A nanobody against a bacterial XRE family regulator

A tyrosine on a helix near the target's N-terminus lay at one end of the site, its ring offering a broad nonpolar face and a hydroxyl. Beyond it stretched a hydrophobic patch bordered by polar and charged side chains. The target was a bacterial XRE family transcriptional regulator, possibly just one domain of it, and the binder was a nanobody. All structures and outcomes here came from computation, and none was measured.

Target sequence: MRRTASYNEELSQRLRRPAYAREFIASLMVGDDGLSAEDALRQTIQIMGVKEFAALTGVPSSNLVAFVKGRRSLKPETLDQLLKPFKLRTRIILEKAS

Starting nanobody: QVQLQESGGGLVQAGGSLRLSCAASGRTSRILSTGWFRQAPGKEREFVAAILRVLDFTNYADSVKGRFTISRDNAKNTVYLQMNSLKPEDTAVYYCAAVGLGNNLNNFGYWGQGTQVTVSS

The two are predicted to dock like this:
Amino acid sequence: MRRTASYNEELSQRLRRPAYAREFIASLMVGDDGLSAEDALRQTIQIMGVKEFAALTGVPSSNLVAFVKGRRSLKPETLDQLLKPFKLRTRIILEKAS
Amino acid sequence: QVQLQESGGGLVQAGGSLRLSCAASGRTSRILSTGWFRQAPGKEREFVAAILRVLDFTNYADSVKGRFTISRDNAKNTVYLQMNSLKPEDTAVYYCAAVGLGNNLNNFGYWGQGTQVTVSS
């Protein structure tokens, strides 16, 4: 049965829209249990599909597979490159610890 | 750790309606998606519907489209399944299930104990 494949395909299609993808990524990062930006991007690429994200960005599929598998952390500038299709970039904000 | 508890099951006549609830407790911010599955006697468990916790995205099995509606109330950490135009073939144990953050959308790692829905003719 392809019920779950249909679910993934519909979400994959929506994630190709930058505004929707930005909201999705933000939703994964909310709260104390939220994912890091890097892990949120990993999950977004995983759901969109590596092939689909490679086509969107021009980044080779082999590089994306390695990233999605969690074998490497990315430098901020590399992460910003992968966030560019969503019109996002990272920035460091300092907060009072307590 | 996330716990799921279903409620709202019961006996209803064909053509009737019933609303199931799935209350989540524990570390509910770890939930990516919540859905419903059902299992009739002698049959395999089948997907019914799912909803993302934060964004408005829903998905339904073809057999329930137009009759069932999944929704959520995040303030109550509760997901609902509104079942309308019920048929005898909808008779099953209905399970709430959830996918945790970082997992494949098909990997439902948290499960409730189930609630019986019986639709009589």

Numbering runs sequentially along each chain and follows no antibody scheme. At the outset, the nanobody's CDR1 met the target's D33, CDR2 covered its Y7, L11, Y20 and F24, and CDR3 reached its L35 and Q43. Every swap was made in the nanobody, on the working design, meaning the best so far.

The first candidate combined L32T, F57M and L101R. L32 had rested on the target's F24, F57 on Y7, E10, L11 and R14, and L101 on L28 and L35. It was predicted to bind more weakly. M57 kept the ring's partners and R101 formed a salt bridge with the target's D33, but T32 left F24 and R101 left L35. The new charge pair apparently could not repay the lost nonpolar contact.

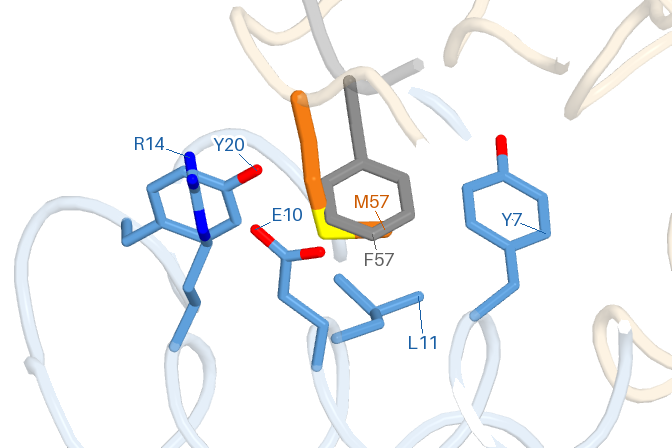
F57M, with the old side chain gray, the new one orange, and the target's Y7, E10, L11 and R14 blue. Only one of the repeated predictions is pictured each time, with dashes for its possible hydrogen bonds; a bond that most other predictions lack is treated as absent in the text.

L55K and N106F came next. L55 had lain against the target's Y20, E23 and F24, while N106 only grazed N8. The pair was expected to reduce affinity sharply. F106 settled against N8, but K55 hardly reached Y20, and the nanobody's N103 lost its bond to Q43. A charged lysine probably made a poor cover for the aromatic patch.

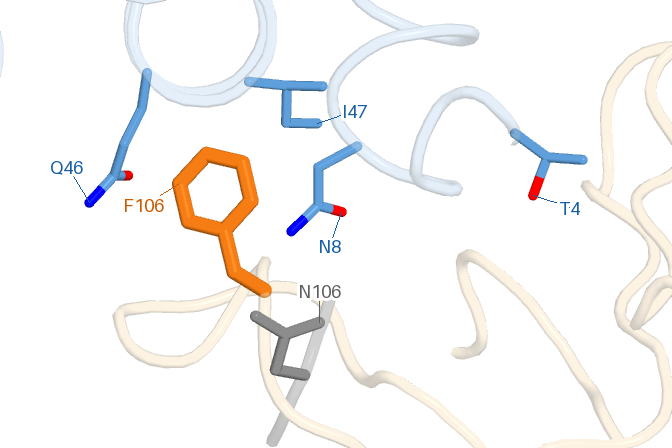
N106F near the target's T4, N8, Q46 and I47.

Another candidate carried L52E, V54I and N106P. L52 had contacted the target's L11 and F24, V54 had met S27, and N106 had brushed N8. Predicted binding was much weaker. No reliable complex emerged, so contacts could not explain it, though burying a carboxylate among hydrophobic residues would be costly.

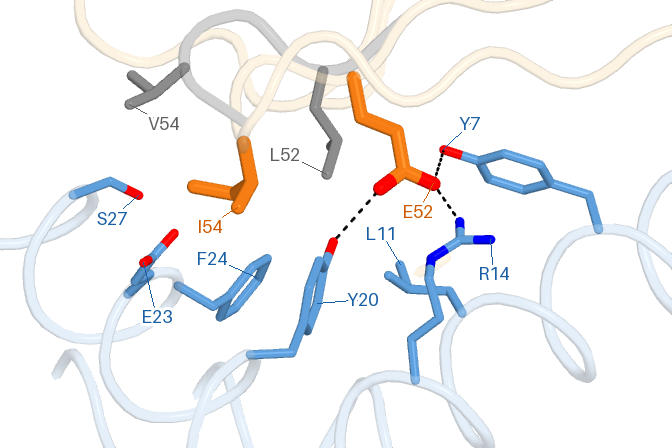
L52E and V54I among the target's L11, Y20, F24 and S27.

G102L and N103Q changed neighboring CDR3 residues, both of which had made backbone hydrogen bonds to the target's Q43. Together they were expected to enhance affinity, and the candidate became the working design. The bonds survived, L102 added contact with the target's L35 and D39, and the nanobody's V54 now reached F24 and L28. Leucine plausibly filled space that glycine had left empty.

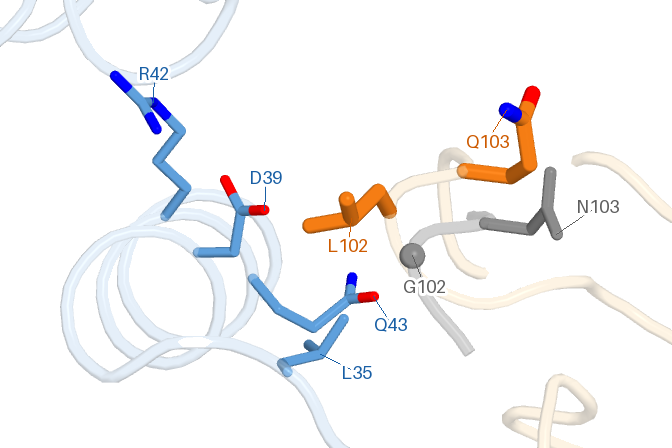
G102L and N103Q beside the target's L35, D39 and Q43.

L55W, L102P and L105M replaced leucines that had touched, respectively, the target's Y20, E23 and F24; its L35, D39 and Q43; and its Y7 and I47. This candidate was predicted to bind far more weakly. Its placement was uncertain. Proline lacks a backbone NH and might have disturbed the bonding to Q43, while tryptophan might have been too bulky.

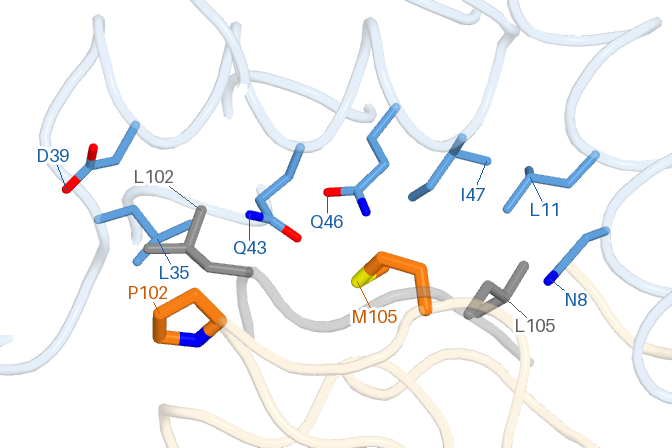
L105M and L102P with the target's N8, L11, L35, Q43 and I47.

L102G and Q103N restored the original residues, and were joined by N107D. L102 had covered the target's L35 and D39 and, like Q103, bonded to Q43; N107 had no lasting partner. Expected affinity fell. The backbone bonds remained and D107 found no partner either, but the leucine's contacts vanished, as did those of the nanobody's V54 with F24 and L28. This suggested that side-chain burial added to what the backbone supplied.

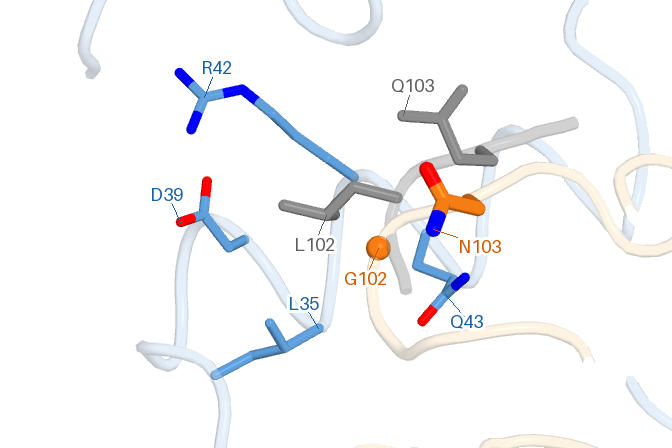
L102G and Q103N near the target's L35, D39 and Q43.

F57R, L105M and N106T were then combined. F57 had spanned the target's Y7, E10, L11 and R14, L105 had met Y7 and I47, and N106 had hydrogen-bonded to N8. The swaps were expected to reduce affinity greatly. M105 kept the leucine's partners and added N8, but T106 lost its bond and R57 retained only R14. Losing the ring and bringing like charges together probably both hurt.

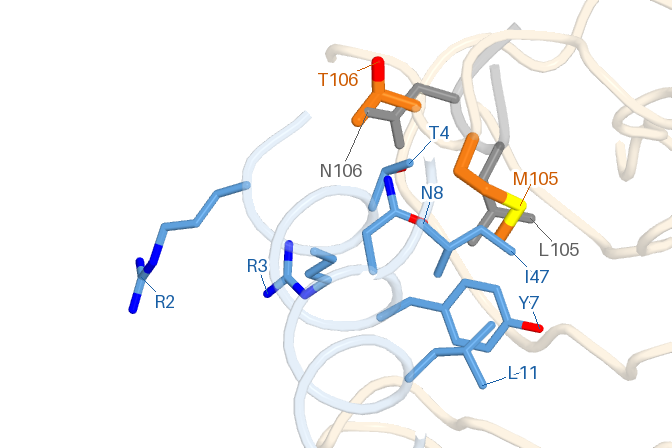
L105M and N106T beside the target's T4, Y7, N8 and I47.

The next candidate held V54I, Q103G and N104R. V54 had touched the target's F24, S27 and L28, Q103 had bonded to Q43 through its backbone, and N104 had skimmed Q46. It was predicted to bind more tightly, and all three swaps were carried forward. I54 and G103 kept their predecessors' partners, while R104 and L102 gained backbone bonds to Q46. Isoleucine may have filled its patch better, and glycine may have let CDR3 settle against the helix, but their shares could not be separated.

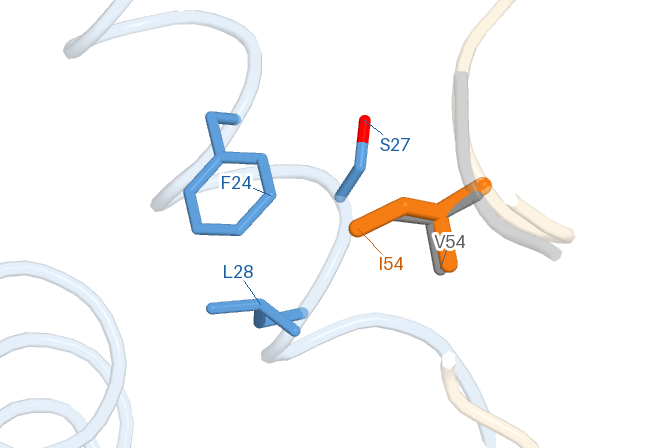
V54I against the target's F24, S27 and L28.

L52V and L102H followed. L52 had sat against the target's L11, and L102 against L35, D39 and Q43, with backbone bonds to Q43 and Q46. A large loss of affinity was predicted. The nanobody could not be placed with confidence, leaving only the guess that shorter valine or more polar histidine fitted poorly.

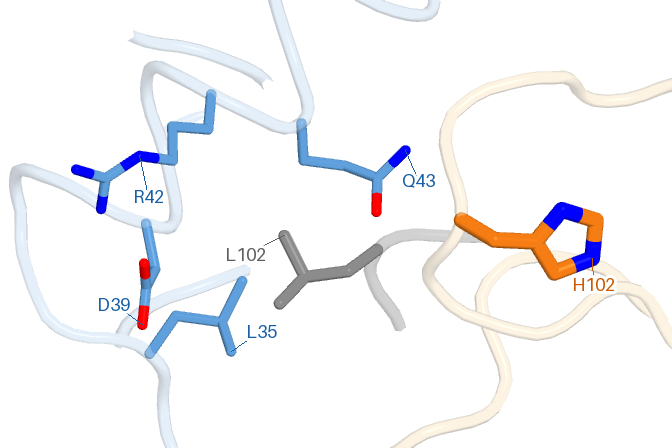
L102H near the target's L35, D39, R42 and Q43.

S33D and A50L altered small nanobody residues that had both touched the target's Y7, the serine also through a hydrogen bond. The candidate was predicted to bind more weakly. Its new aspartate kept that bond and formed a salt bridge with the target's R3, and L50 met R3 and Y7. However, the nanobody's N59 lost its bond to E10 and L102 left L35, so added bulk may have shifted the whole fit.

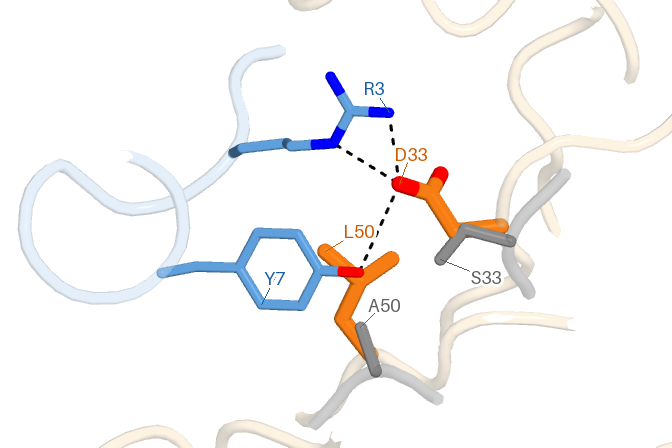
S33D and A50L with the target's R3 and Y7.

F57D, L101V and L105H were tried together. F57 had covered the target's Y7, E10, L11 and R14, L101 had met L35, and L105 now lay on Y7, N8 and L11. Expected affinity dropped steeply. V101 held on to L35, and D57 gained a salt bridge with R14 and a hydrogen bond to Y20, but D57 and H105 both abandoned Y7 and L11. Polar pairing seemed a poor substitute for covering that surface.

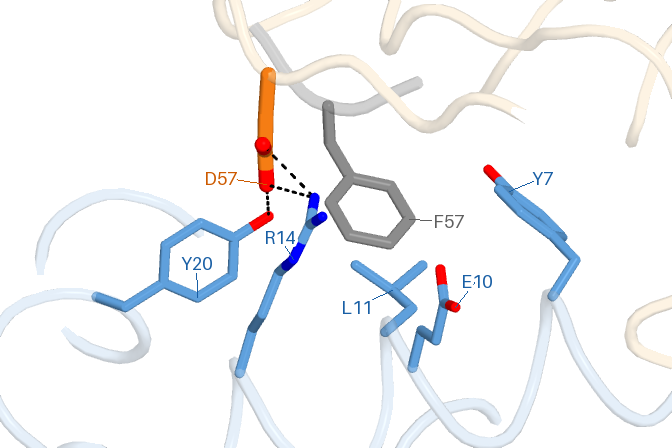
F57D among the target's Y7, L11, R14 and Y20.

L32V and L102I were both chemically modest. L32 had only brushed the target's F24, L28, Q43 and I47, whereas L102 had engaged L35, D39, Q43 and Q46. The pair was predicted to bind much more weakly. V32 met F24 and L28, but the nanobody's I54 lost both, and I102 made no stable contact. Branching next to the backbone may have spoiled the loop's fit.

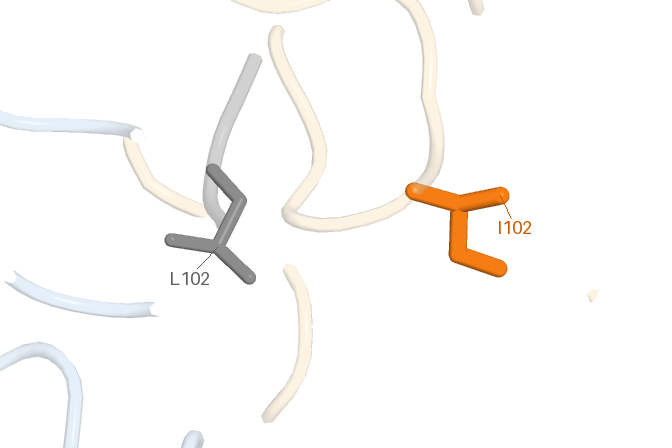
L102I, with the old binder laid onto the new pose and no target residue near enough to draw.

In S29T and L105Y, the serine had hydrogen-bonded to the target's D33 and the leucine had touched Y7, N8 and L11. These swaps were expected to reduce affinity. T29 behaved like serine, but Y105 had no consistent partner, and the nanobody's R27 lost its salt bridge to D33. The ring may not have fitted the leucine's space.

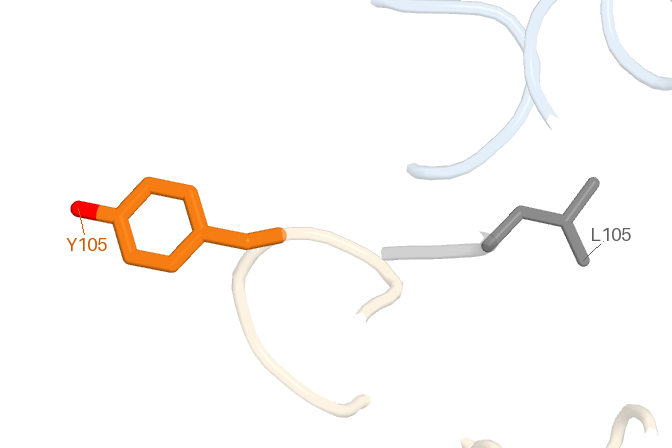
L105Y, with the old binder overlaid on the new pose and no target residue within drawing range.

I54V and L102G each restored a starting residue. I54 had lain on the target's F24, S27 and L28, and L102 had reached L35, D39, Q43 and Q46. Binding was predicted to be far weaker. V54 kept only S27, G102 kept only its bond to Q43, and the nanobody's R104 let go of Q46. The larger side chains had probably helped seat both loops.

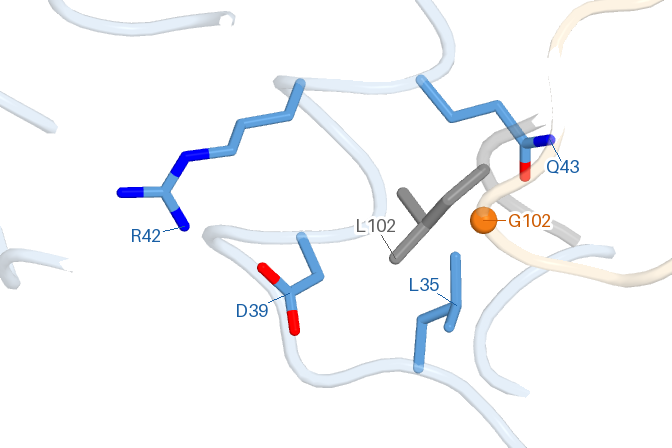
L102G beside the target's L35, D39 and Q43.

R104F and L105I replaced an arginine whose backbone had bonded to the target's Q46 and a leucine that had met Y7, N8 and L11. They were expected to reduce affinity markedly. Yet F104 kept the bond, I105 kept those partners and added I47, and only the nanobody's S33 lost packing against Y7. The contacts did not explain so large a change.

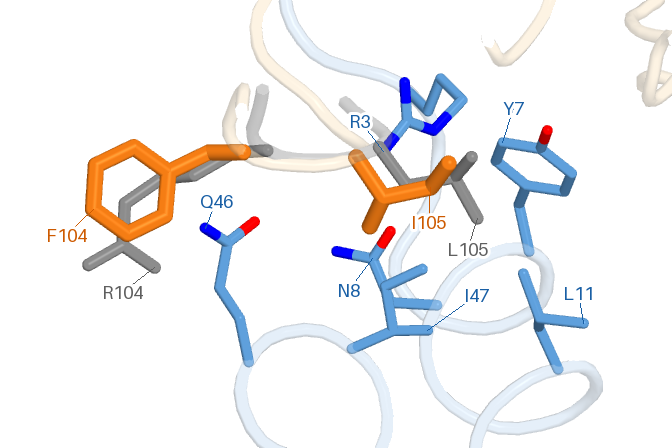
L105I and R104F with the target's Y7, N8, L11, Q46 and I47.

I54T and N59L exchanged polarity in opposite directions. I54 had covered the target's F24, S27 and L28, while N59 had touched Y7 and hydrogen-bonded to E10. The candidate was predicted to bind more weakly. T54 bonded to S27 but left the hydrophobic pair, and L59 touched Y7 and E10 without the bond. Each original residue seemed better matched to its surroundings.

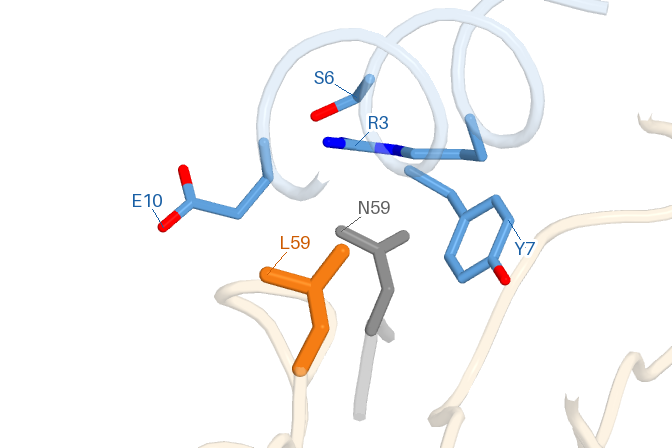
N59L near the target's Y7 and E10.

L55M, T58V and L102Y formed another candidate. L55 had rested on the target's Y20, E23 and F24, T58 had grazed E10, and L102 had engaged L35, D39, Q43 and Q46. Predicted affinity was much lower. M55 and V58 kept the same partners, and Y102 touched L35 and hydrogen-bonded to D39 but lost the backbone bonds to Q43 and Q46. The larger ring may have displaced the loop.

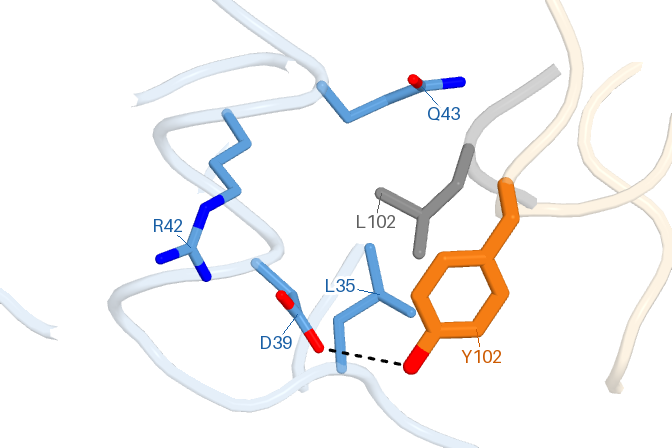
L102Y with the target's L35, D39, R42 and Q43.

R30H, L102E and R104S changed residues that had contacted, respectively, the target's D33; its L35, D39, Q43 and Q46; and Q46. This set was predicted to bind far more weakly. No trustworthy arrangement was found, although repulsion between the new glutamate and the target's D39 was a plausible contributor.

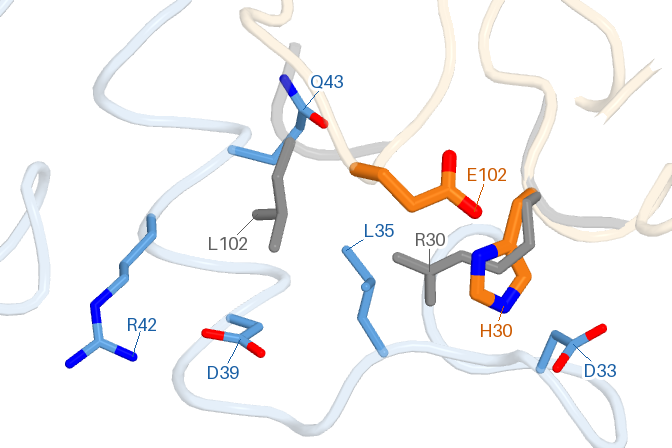
L102E and R30H, laid onto the earlier design's pose, near the target's D33, L35 and D39.

The best design overall differed from the start by V54I, G102L, N103G and N104R. It had a confidently modelled interface and was predicted to bind far more tightly than the starting nanobody.

Final nanobody: QVQLQESGGGLVQAGGSLRLSCAASGRTSRILSTGWFRQAPGKEREFVAAILRILDFTNYADSVKGRFTISRDNAKNTVYLQMNSLKPEDTAVYYCAAVGLLGRLNNFGYWGQGTQVTVSS

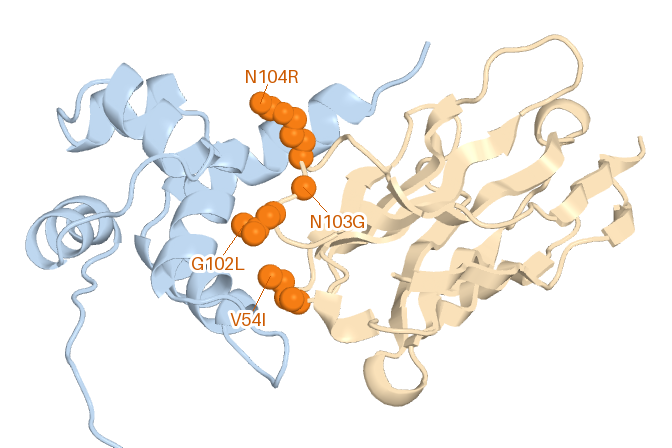
The final complex, with the target pale blue, the nanobody pale orange, and the changed side chains as orange spheres.

Because swaps always came in groups, the preferences of single positions remained inferences. The predictions favored a hydrophobic core on the nanobody: F57, L52 and L105 over the target's Y7 and L11, L55 on Y20 and F24, I54 on F24 and L28, and L101 and L102 on L35. Shape appeared to matter too, since every candidate that replaced leucine at 102 or 105 fared worse, even with isoleucine.

Around that core, they favored backbone hydrogen bonds from nanobody positions 102 to 104, with glycine at 103 and arginine at 104, to the target's Q43 and Q46. The favored design also kept the nanobody's R27, S29 and R30 at the target's D33, small residues at 33 and 50 beside Y7, and N59 bonded to E10. The predictions argued against charged or polar side chains in the core, proline or rings at 102, and salt bridges gained at the cost of hydrophobic cover.